# Reading a nanobody's interface with an acyl carrier protein

The surface in question belongs to an acyl carrier protein from Massilia. It combines a helical stretch bearing hydrophobic side chains with neighbouring loops, small residues and a scattering of charges. What should a nanobody offer such a surface?

Target sequence: MSIDTFIGHFAEALETGAGALTPQTVFKDLDNWDSLAALSVIAMIDEHYGASIGGADLEKARSLQDLHELVAQRRA

Starting nanobody: QVQLVESGGGLVQAGGSLRLSCAASGSDISYFFMGWYRQAPGKQRELVAAINPSGDSVYADSVKGRFTLSRDNAKNTVYLQMNSLKPEDTAVYYCNVMDDESYWGQGTQVTVSS

The two are predicted to dock like this:
């Protein structure tokens, strides 16, 4: 599971450009981060990775790298 | 803490409709993200629809335009209206609070005959 691929899916879920995002991006600080964005990310992760995550998981994760690692753990 | 009871499943012919209910007790769900999942025999459980506290919803592509998720906070309940049902929609449907570790009850069986 590539972090670059994950960032692409994340950017699509937020309808934002992937080029502005890095593994170090603190996604909750993005201008377009809101509760609908959180729902879209949860749905994206389920669809593409088969992992169930929730709002508490998103609250704990800070960076896209953190979120990517969490998703990898939940797939196992 | 929170207990979720799914109901409204059954046997229906293709093209038919069902309304699933998820009644919550033990906590006020009006502040939580709520979701419906389904699992068909031999398949992975998948997200069908989710709704935030303000009533915005997202849907899996396979059900968009056919299913509608809503919430009635006065009754501490969420509903999944399923229209234009297809045999591919046959599954056990589960309601879930999406703000913490997943809680999965027994679910409600939906069977769509061709």
């Amino acid at each position: 599971m590539s972090i670059d691929t994950f960032i692409g899916h994340f950017a699509e879920a937020l309808e934002t450009g992937a080029g502005a995002l890095t593994p170090q991006t603190v996604f909750k600080d993005l201008d377009n981060w809101d509760s609908l964005a959180a729902l879209s990310v949860i749905a994206m992760i389920d669809e593409h990775y088969g992992a169930s995550i929730g709002g508490a998981d998103l609250e704990k994760a800070r960076s896209l790298q953190d979120l990517h690692e969490l998703v990898a753990q939940r797939r196992a | 803490q929170v207990q979720l009871v799914e109901s409204g499943g059954g046997l229906v012919q293709a093209g038919g409709s069902l309304r699933l209910s998820c009644a919550a007790s033990g906590s006020d769900i009006s502040y939580f993200f709520m979701g419906w999942y389904r699992q068909a025999p031999g398949k992975q459980r998948e997200l069908v629809a989710a709704i935030n506290p303000s009533g915005d919803s997202v849907y899996a592509d396979s059900v968009k335009g056919r299913f509608t998720l809503s919430r009635d906070n006065a009754k501490n309940t969420v509903y999944l209206q399923m229209n234009s049902l297809k045999p591919e929609d046959t599954a056990v449907y589960y309601c879930n609070v999406m703000d913490d570790e997943s809680y999965w009850g027994q679910g409600t069986q939906v069977t769509v005959s061709s």

All structures and binding effects here are computed rather than measured, and may be mistaken. Residues are numbered sequentially along each chain, with no antibody numbering scheme. Each step makes substitutions in the binding loops (CDR1, CDR2 and CDR3) of the best design so far, the incumbent. The starting nanobody cannot be placed reliably on the target, so its contacts are unknown.

## Step 1

True or false: glycine in place of Phe33, leucine in place of Ile51 and proline in place of Asp99, one in each loop, would boost predicted affinity.

Result: False; predicted affinity goes down. Neither design has a dependable pose, so contacts cannot explain the loss.

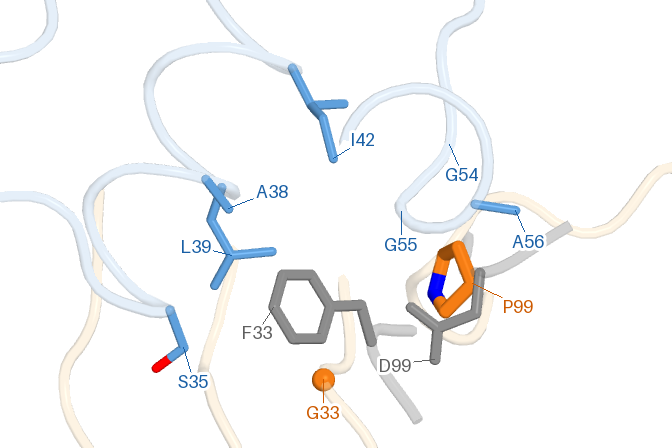
Binder Phe33 to glycine and Asp99 to proline, with old side chains gray, new ones orange and target residues, including Leu39, Ile42 and Gly55, blue. Dashes in these pictures mark polar contacts in a single prediction; some don't hold up in repeat predictions, and the text doesn't count them.

## Step 2

Weaker or stronger: the binder with valine in place of Phe33 in CDR1, plus tryptophan in place of Asp100 and asparagine in place of Glu101 in CDR3?

Result: Weaker, by prediction. Moving aromatic bulk between loops and removing two negative charges leaves the placement unresolved.

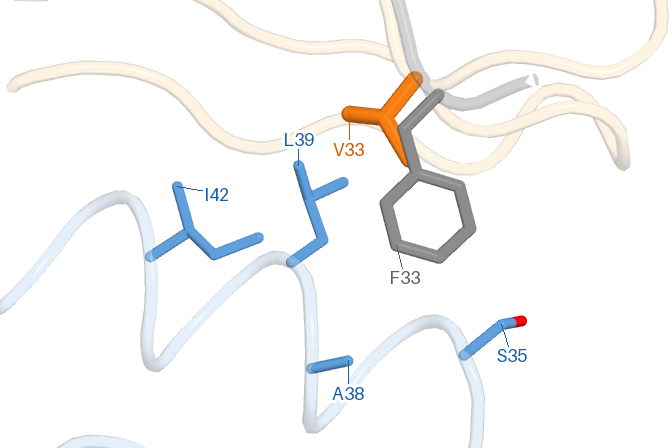
Valine in place of binder Phe33, with target Ala38, Leu39 and Ile42.

## Step 3

Suppose the budget covers only variants expected to improve binding. Does tyrosine in place of Asn52 in CDR2, with proline in place of Asp99 in CDR3, qualify?

Result: It doesn't; computed binding goes down. Tyrosine adds bulk and proline restricts the backbone, but neither can be singled out.

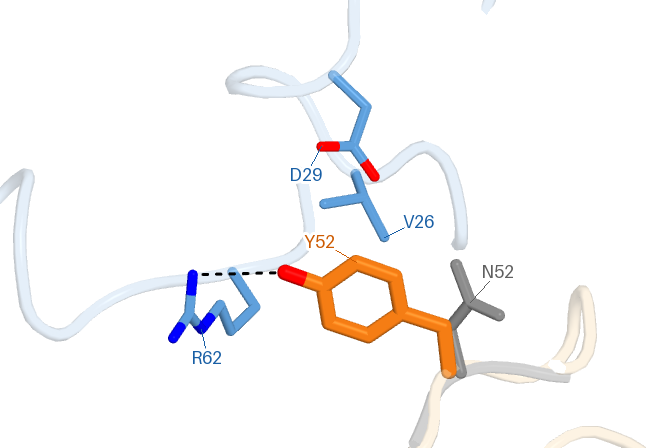
Tyrosine in place of binder Asn52, the old binder laid onto the new pose, with target Val26, Asp29 and Arg62.

## Step 4

Does threonine in place of Phe33, with aspartate in place of Ser102 in CDR3, bring about stronger binding than the incumbent's?

Result: No, modelled binding weakens. Both positions become more polar, and no trustworthy pose emerges to explain the decline.

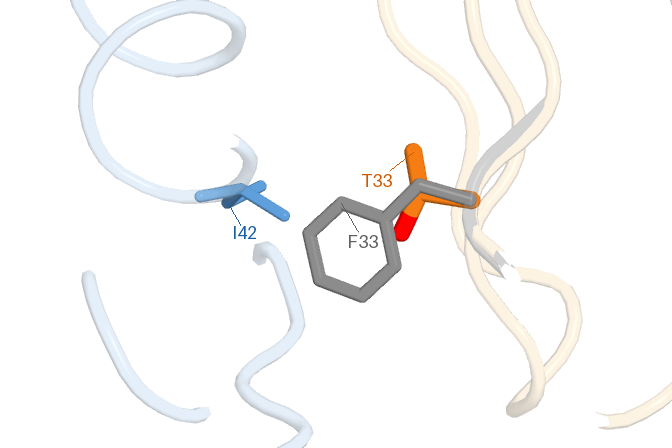
Threonine in place of binder Phe33, the old binder laid onto the new pose, with target Ile42.

## Step 5

Could glutamine in place of Met98 and glutamate in place of Asp100, both in CDR3, cost the binder some grip?

Result: Yes, the predicted grip loosens. Losing a hydrophobic side chain might matter, though there are no reliable contacts to check.

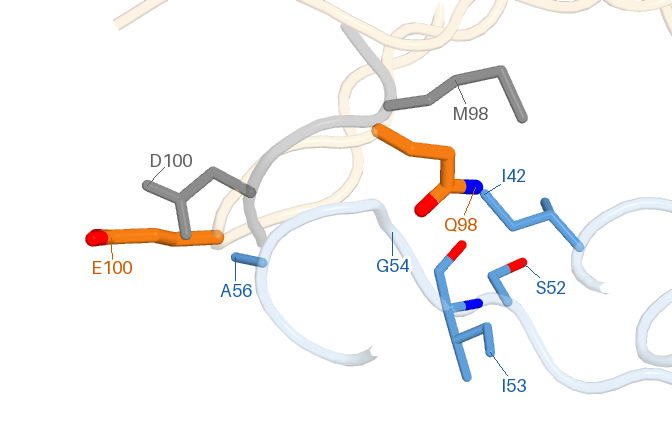
Binder Met98 to glutamine and Asp100 to glutamate, with target Ile42, Gly54 and Ala56.

## Step 6

Do valine in place of Glu101 and glycine in place of Ser102, late in CDR3, favour or disfavour binding?

Result: Neither, as far as the prediction shows. The pose stays uncertain, and the starting design remains the incumbent.

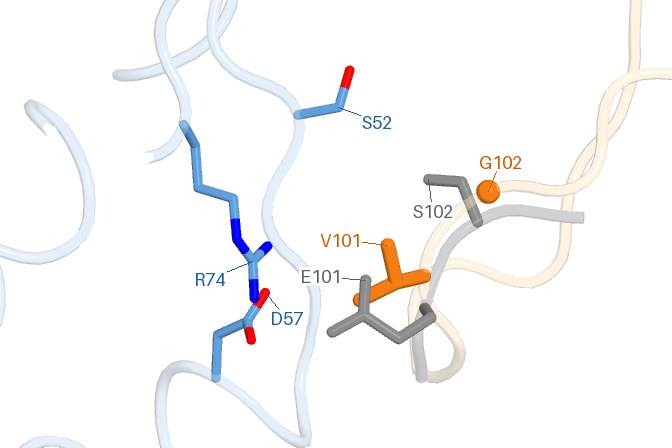
Binder Glu101 to valine and Ser102 to glycine, with target Ser52, Asp57 and Arg74.

## Step 7

True or false: proline in place of Ala50 in CDR2 and isoleucine in place of Ser102 in CDR3 would raise affinity.

Result: False; predicted affinity stays about level. The added hydrophobic bulk yields no settled placement and is not carried forward.

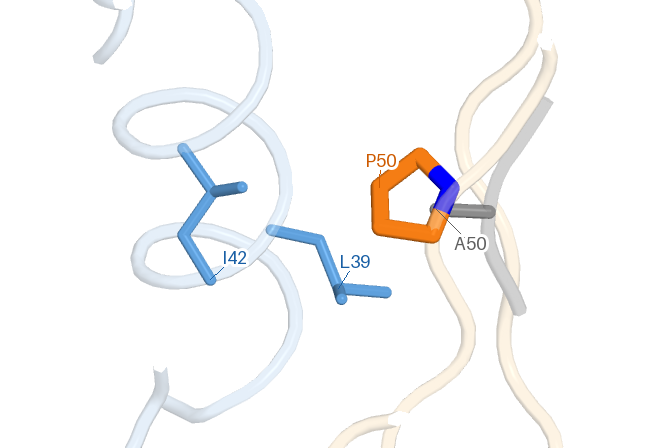
Proline in place of binder Ala50, with target Leu39 and Ile42.

## Step 8

Weaker or stronger: the binder with serine in place of Asn52 and aspartate in place of Ser54, both in CDR2?

Result: Stronger, by prediction, and this becomes the incumbent. A credible pose appears, in which both new residues hydrogen-bond to target Ser35. The serine also rests against target Leu39, and the aspartate against Ser35. Short polar side chains plausibly anchor the loop close to the helix, though their separate contributions are unknown.

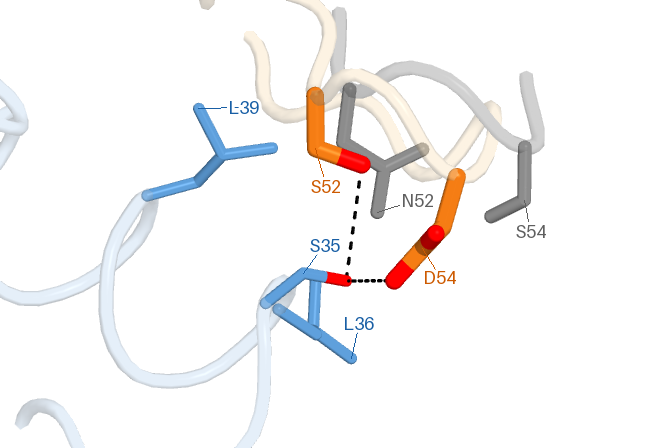
Binder Asn52 to serine and Ser54 to aspartate, with target Ser35, Leu36 and Leu39.

## Step 9

Binder Phe33 lies against target Ala38, Leu39 and Gly55. Binder Met98 shares a backbone hydrogen bond with that glycine, and Asp99 grazes target Gly54 through Ala56. With money only for improvements, do methionine in place of Phe33 and phenylalanine in place of both Met98 and Asp99 qualify?

Result: They don't; predicted binding falls sharply, and the pose becomes unreliable. Two adjacent rings may crowd a place where the backbones need to meet.

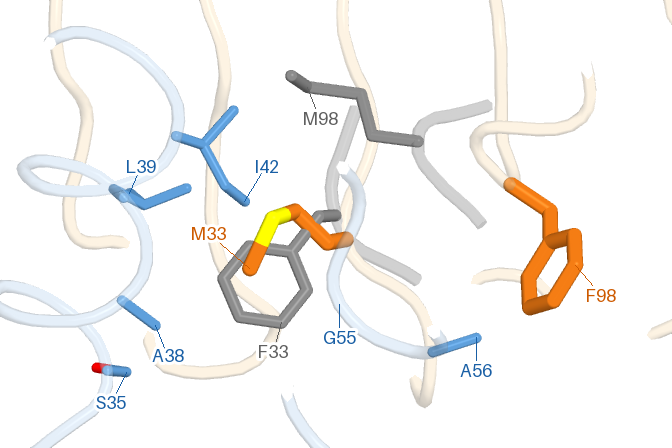
Binder Phe33 to methionine and Met98 to phenylalanine, with target Leu39, Ile42 and Gly55.

## Step 10

Binder Ser52 bonds to target Ser35 and sits against Leu39, while binder Ser57 brushes target Leu36 and Leu39. Do leucine in place of Ser52 and tyrosine in place of Ser57 bring stronger binding than the incumbent's?

Result: No, modelled binding weakens greatly, and no clear pose survives. Leucine cannot make serine's side-chain hydrogen bond, and either larger residue could push CDR2 off the helix.

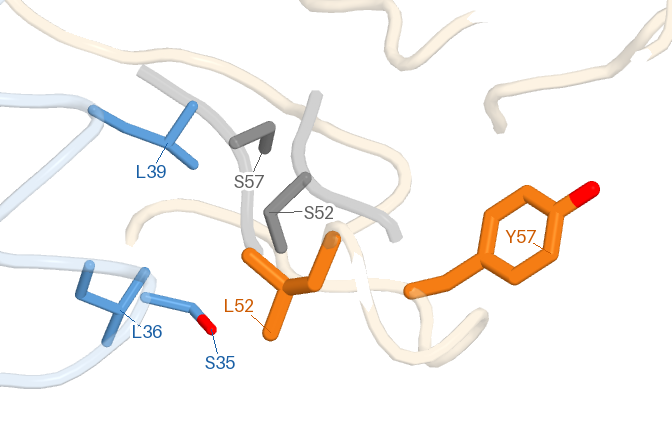
Binder Ser52 to leucine and Ser57 to tyrosine, with target Ser35, Leu36 and Leu39.

## Step 11

Binder Ile51 scarcely reaches target Leu39, and binder Asp100 has no lasting contact. Could leucine in place of Ile51 and isoleucine in place of Asp100 cost some grip?

Result: No, the computed grip stays much as before, and the incumbent stands. Contacts at both positions are unchanged, suggesting that hydrophobic side chains gain little where they hardly meet the target.

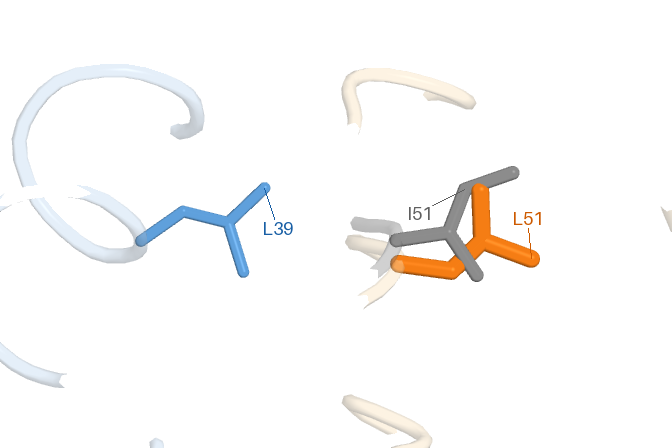
Leucine in place of binder Ile51, with target Leu39.

## Step 12

In CDR2, Asp56 hydrogen-bonds to target Ser35 and leans on Leu36; in CDR3, Asp99 skims target Gly54 through Ala56. Do arginine in place of Asp56 and glutamine in place of Asp99 favour or disfavour binding?

Result: They favour predicted binding, and both are kept. Arginine retains the Leu36 contact and trades the hydrogen bond for a salt bridge with target Asp34. Glutamine only brushes target Ala56, while binder Tyr37 gains contact with target Ser52. Better charge matching with this acidic target is a likely reason, and both substitutions could contribute.

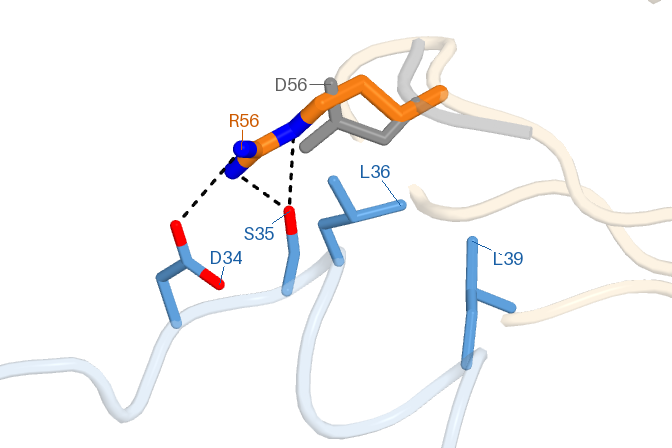
Arginine in place of binder Asp56, with target Asp34, Ser35 and Leu36.

## Step 13

Binder Asp54 bonds to target Ser35, Arg56 engages target Asp34 and Leu36, and Gln99 grazes target Ala56. True or false: glutamine in place of Asp54, histidine in place of Arg56 and methionine in place of Gln99 would boost affinity.

Result: False; predicted affinity drops steeply, and the placement becomes uncertain. Histidine is shorter than arginine and mostly neutral, so it probably forfeits the salt bridge, while glutamine may disturb the Ser35 bond.

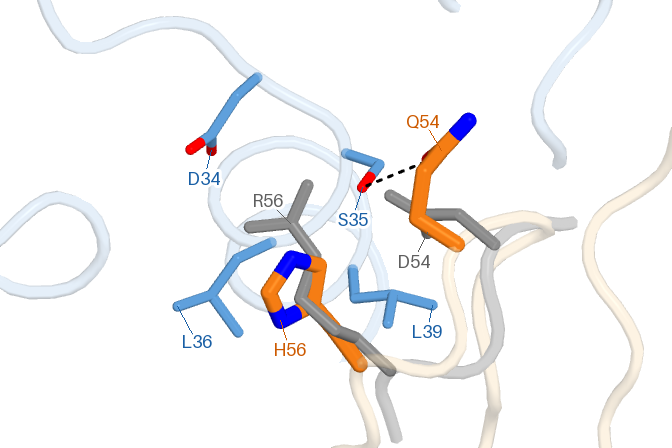
Binder Arg56 to histidine and Asp54 to glutamine, with target Asp34, Ser35 and Leu36.

## Step 14

Binder Phe33 contacts target Ala38, Leu39 and Gly55, and Ser57 skims target Leu36 and Leu39. Binder Met98 lies against target Ile42 and Gly54, its backbone bonded to Gly55. Weaker or stronger: methionine in place of Phe33, threonine in place of Ser57 and leucine in place of Met98?

Result: Stronger, as modelled, and all three join the incumbent. Met33 meets target Leu39 and Ile42, threonine stays marginal, and leucine keeps only the backbone bond. Binder Tyr37 loses its contact with target Ser52. Flexible methionine may suit the hydrophobic patch, but the contacts do not clearly explain the gain.

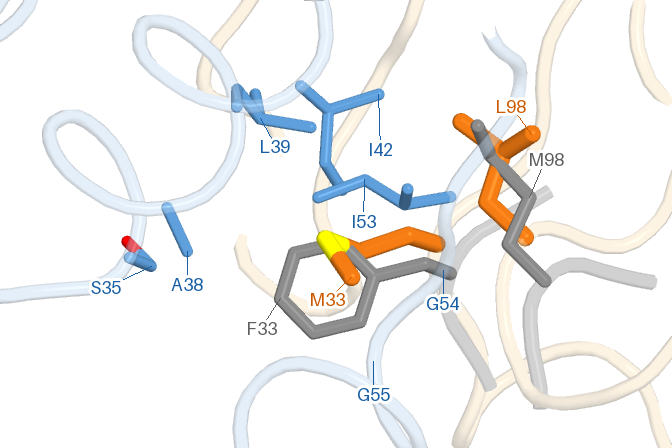
Binder Phe33 to methionine and Met98 to leucine, with target Leu39, Ile42 and Gly55.

## Step 15

In CDR3, Asp100 just reaches target Ala56, and Ser102 has no steady partner. On a budget reserved for better binders, do serine in place of Asp100 and proline in place of Ser102 qualify?

Result: They qualify; predicted binding rises greatly, and both are kept. Proline settles against target Ser52, and serine lightly touches target Gly54, Asp57 and Arg74. Binder Glu101 now rests on that arginine, although binder Gln44 loses a hydrogen bond to the backbone of target Gly50. Proline may steady the loop, while removing aspartate may ease repulsion from target Asp57.

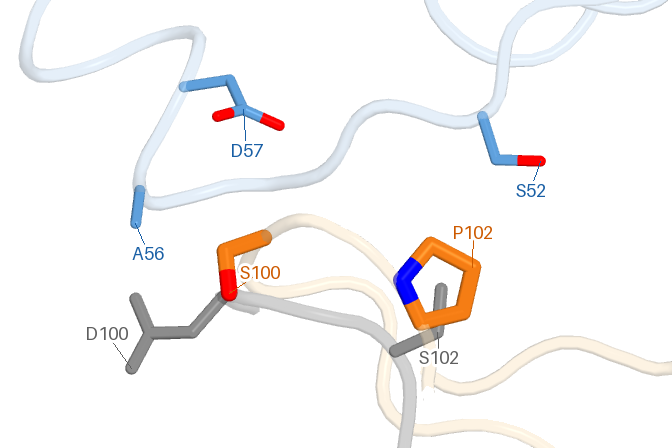
Binder Asp100 to serine and Ser102 to proline, with target Ser52, Ala56 and Asp57.

## Step 16

Binder Arg56 pairs with target Asp34 and lies on Leu36; binder Ser100 grazes target Gly54, Asp57 and Arg74. Do aspartate in place of Arg56 and proline in place of Ser100 bring stronger binding than the incumbent's?

Result: No, computed binding weakens severely. Aspartate keeps the Leu36 contact without the salt bridge, and proline only brushes target Ala56. Binder Met33 loses target Ile42. Binder Gln99 gains packing against target Gly55 but loses its packing and backbone bond with Ala56. Charge repulsion and a distorted CDR3 could each be responsible.

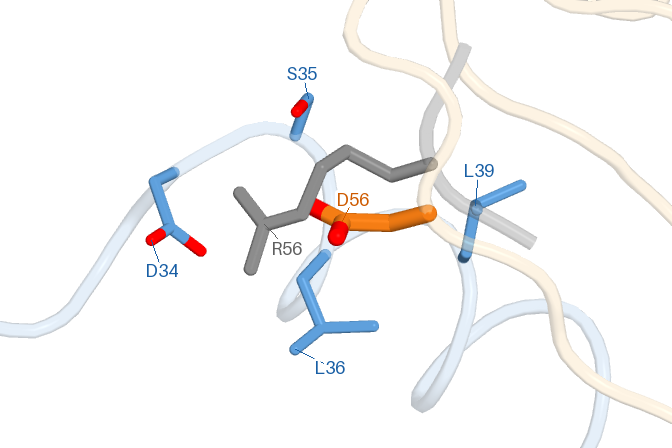
Aspartate in place of binder Arg56, with target Asp34, Ser35 and Leu36.

## Step 17

Binder Met33 touches target Leu39 and Ile42. Binder Gln99 bonds backbone to backbone with target Gly55, Ala56 and Asp57, and rests on Ala56. Could phenylalanine in place of Met33 and glutamate in place of Gln99 cost some grip?

Result: No, the predicted grip holds about steady, and the incumbent stays. Phenylalanine covers target Ala38, Leu39, Ile42 and Gly55. Glutamate lies against Gly55, keeps the backbone bonds to Ala56 and Asp57, and makes another hydrogen bond to the Ala56 backbone. Binder Tyr37 hydrogen-bonds to target Ser52. Either hydrophobic residue seems workable at position 33, and broader contact need not mean improvement.

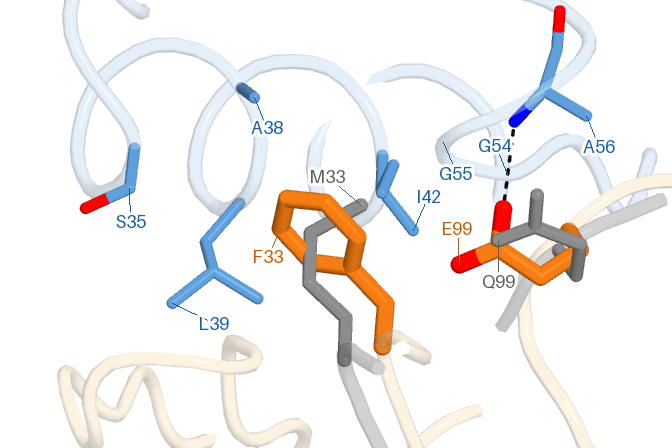
Binder Met33 to phenylalanine and Gln99 to glutamate, with target Leu39, Ile42, Gly55 and Ala56.

## Step 18

Binder Ser52 sits against target Leu39, and binder Gln99 pairs with the target backbone from Gly55 to Asp57. Do threonine in place of Ser52 and leucine in place of Gln99 favour or disfavour binding?

Result: They strongly disfavour predicted binding, leaving no dependable pose. Threonine's extra methyl group may crowd the helix, or leucine may upset the CDR3 pairing; the two effects cannot be separated.

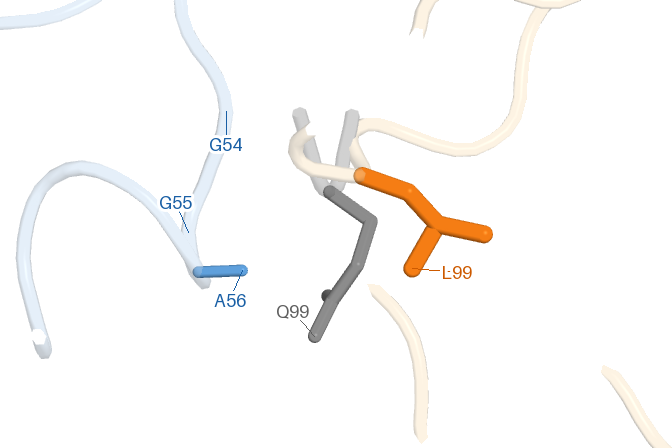
Leucine in place of binder Gln99, with target Gly54, Gly55 and Ala56.

## What the target wants

The best design is the incumbent from step 15, predicted to bind far better than the start and with a confidently modelled interface. It carries forward Met33, Ser52, Asp54, Arg56, Thr57, Leu98, Gln99, Ser100 and Pro102.

Final sequence: QVQLVESGGGLVQAGGSLRLSCAASGSDISYFMMGWYRQAPGKQRELVAAISPDGRTVYADSVKGRFTLSRDNAKNTVYLQMNSLKPEDTAVYYCNVLQSEPYWGQGTQVTVSS

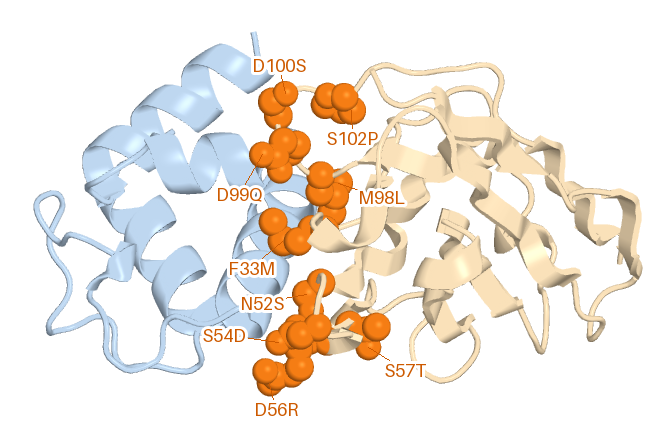
The whole final complex, target pale blue and binder pale orange, with side chains that differ from the start as orange spheres.

Along the helix, the predictions favour hydrophobic cover bordered by polar anchors. Methionine or phenylalanine at binder position 33 covers target Leu39 and Ile42, with the binder's small Ser52 and its Val58 also meeting Leu39. Binder Asp54 hydrogen-bonds to target Ser35, and the long, positive Arg56 reaches target Asp34. Framework Leu47 extends the interface to target Ala43 and Asp46.

In CDR3, they favour backbone pairing of positions 98 and 99 with target Gly55 through Asp57, using leucine or methionine at 98 and glutamine or glutamate at 99. A small, neutral Ser100 accompanies Glu101 against target Arg74 and Pro102 against target Ser52.

The predictions argue against anything larger than serine at binder position 52, giving up arginine at 56, and proline or bulky hydrophobic residues at 99. Because substitutions always arrive together here, each preference remains an inference.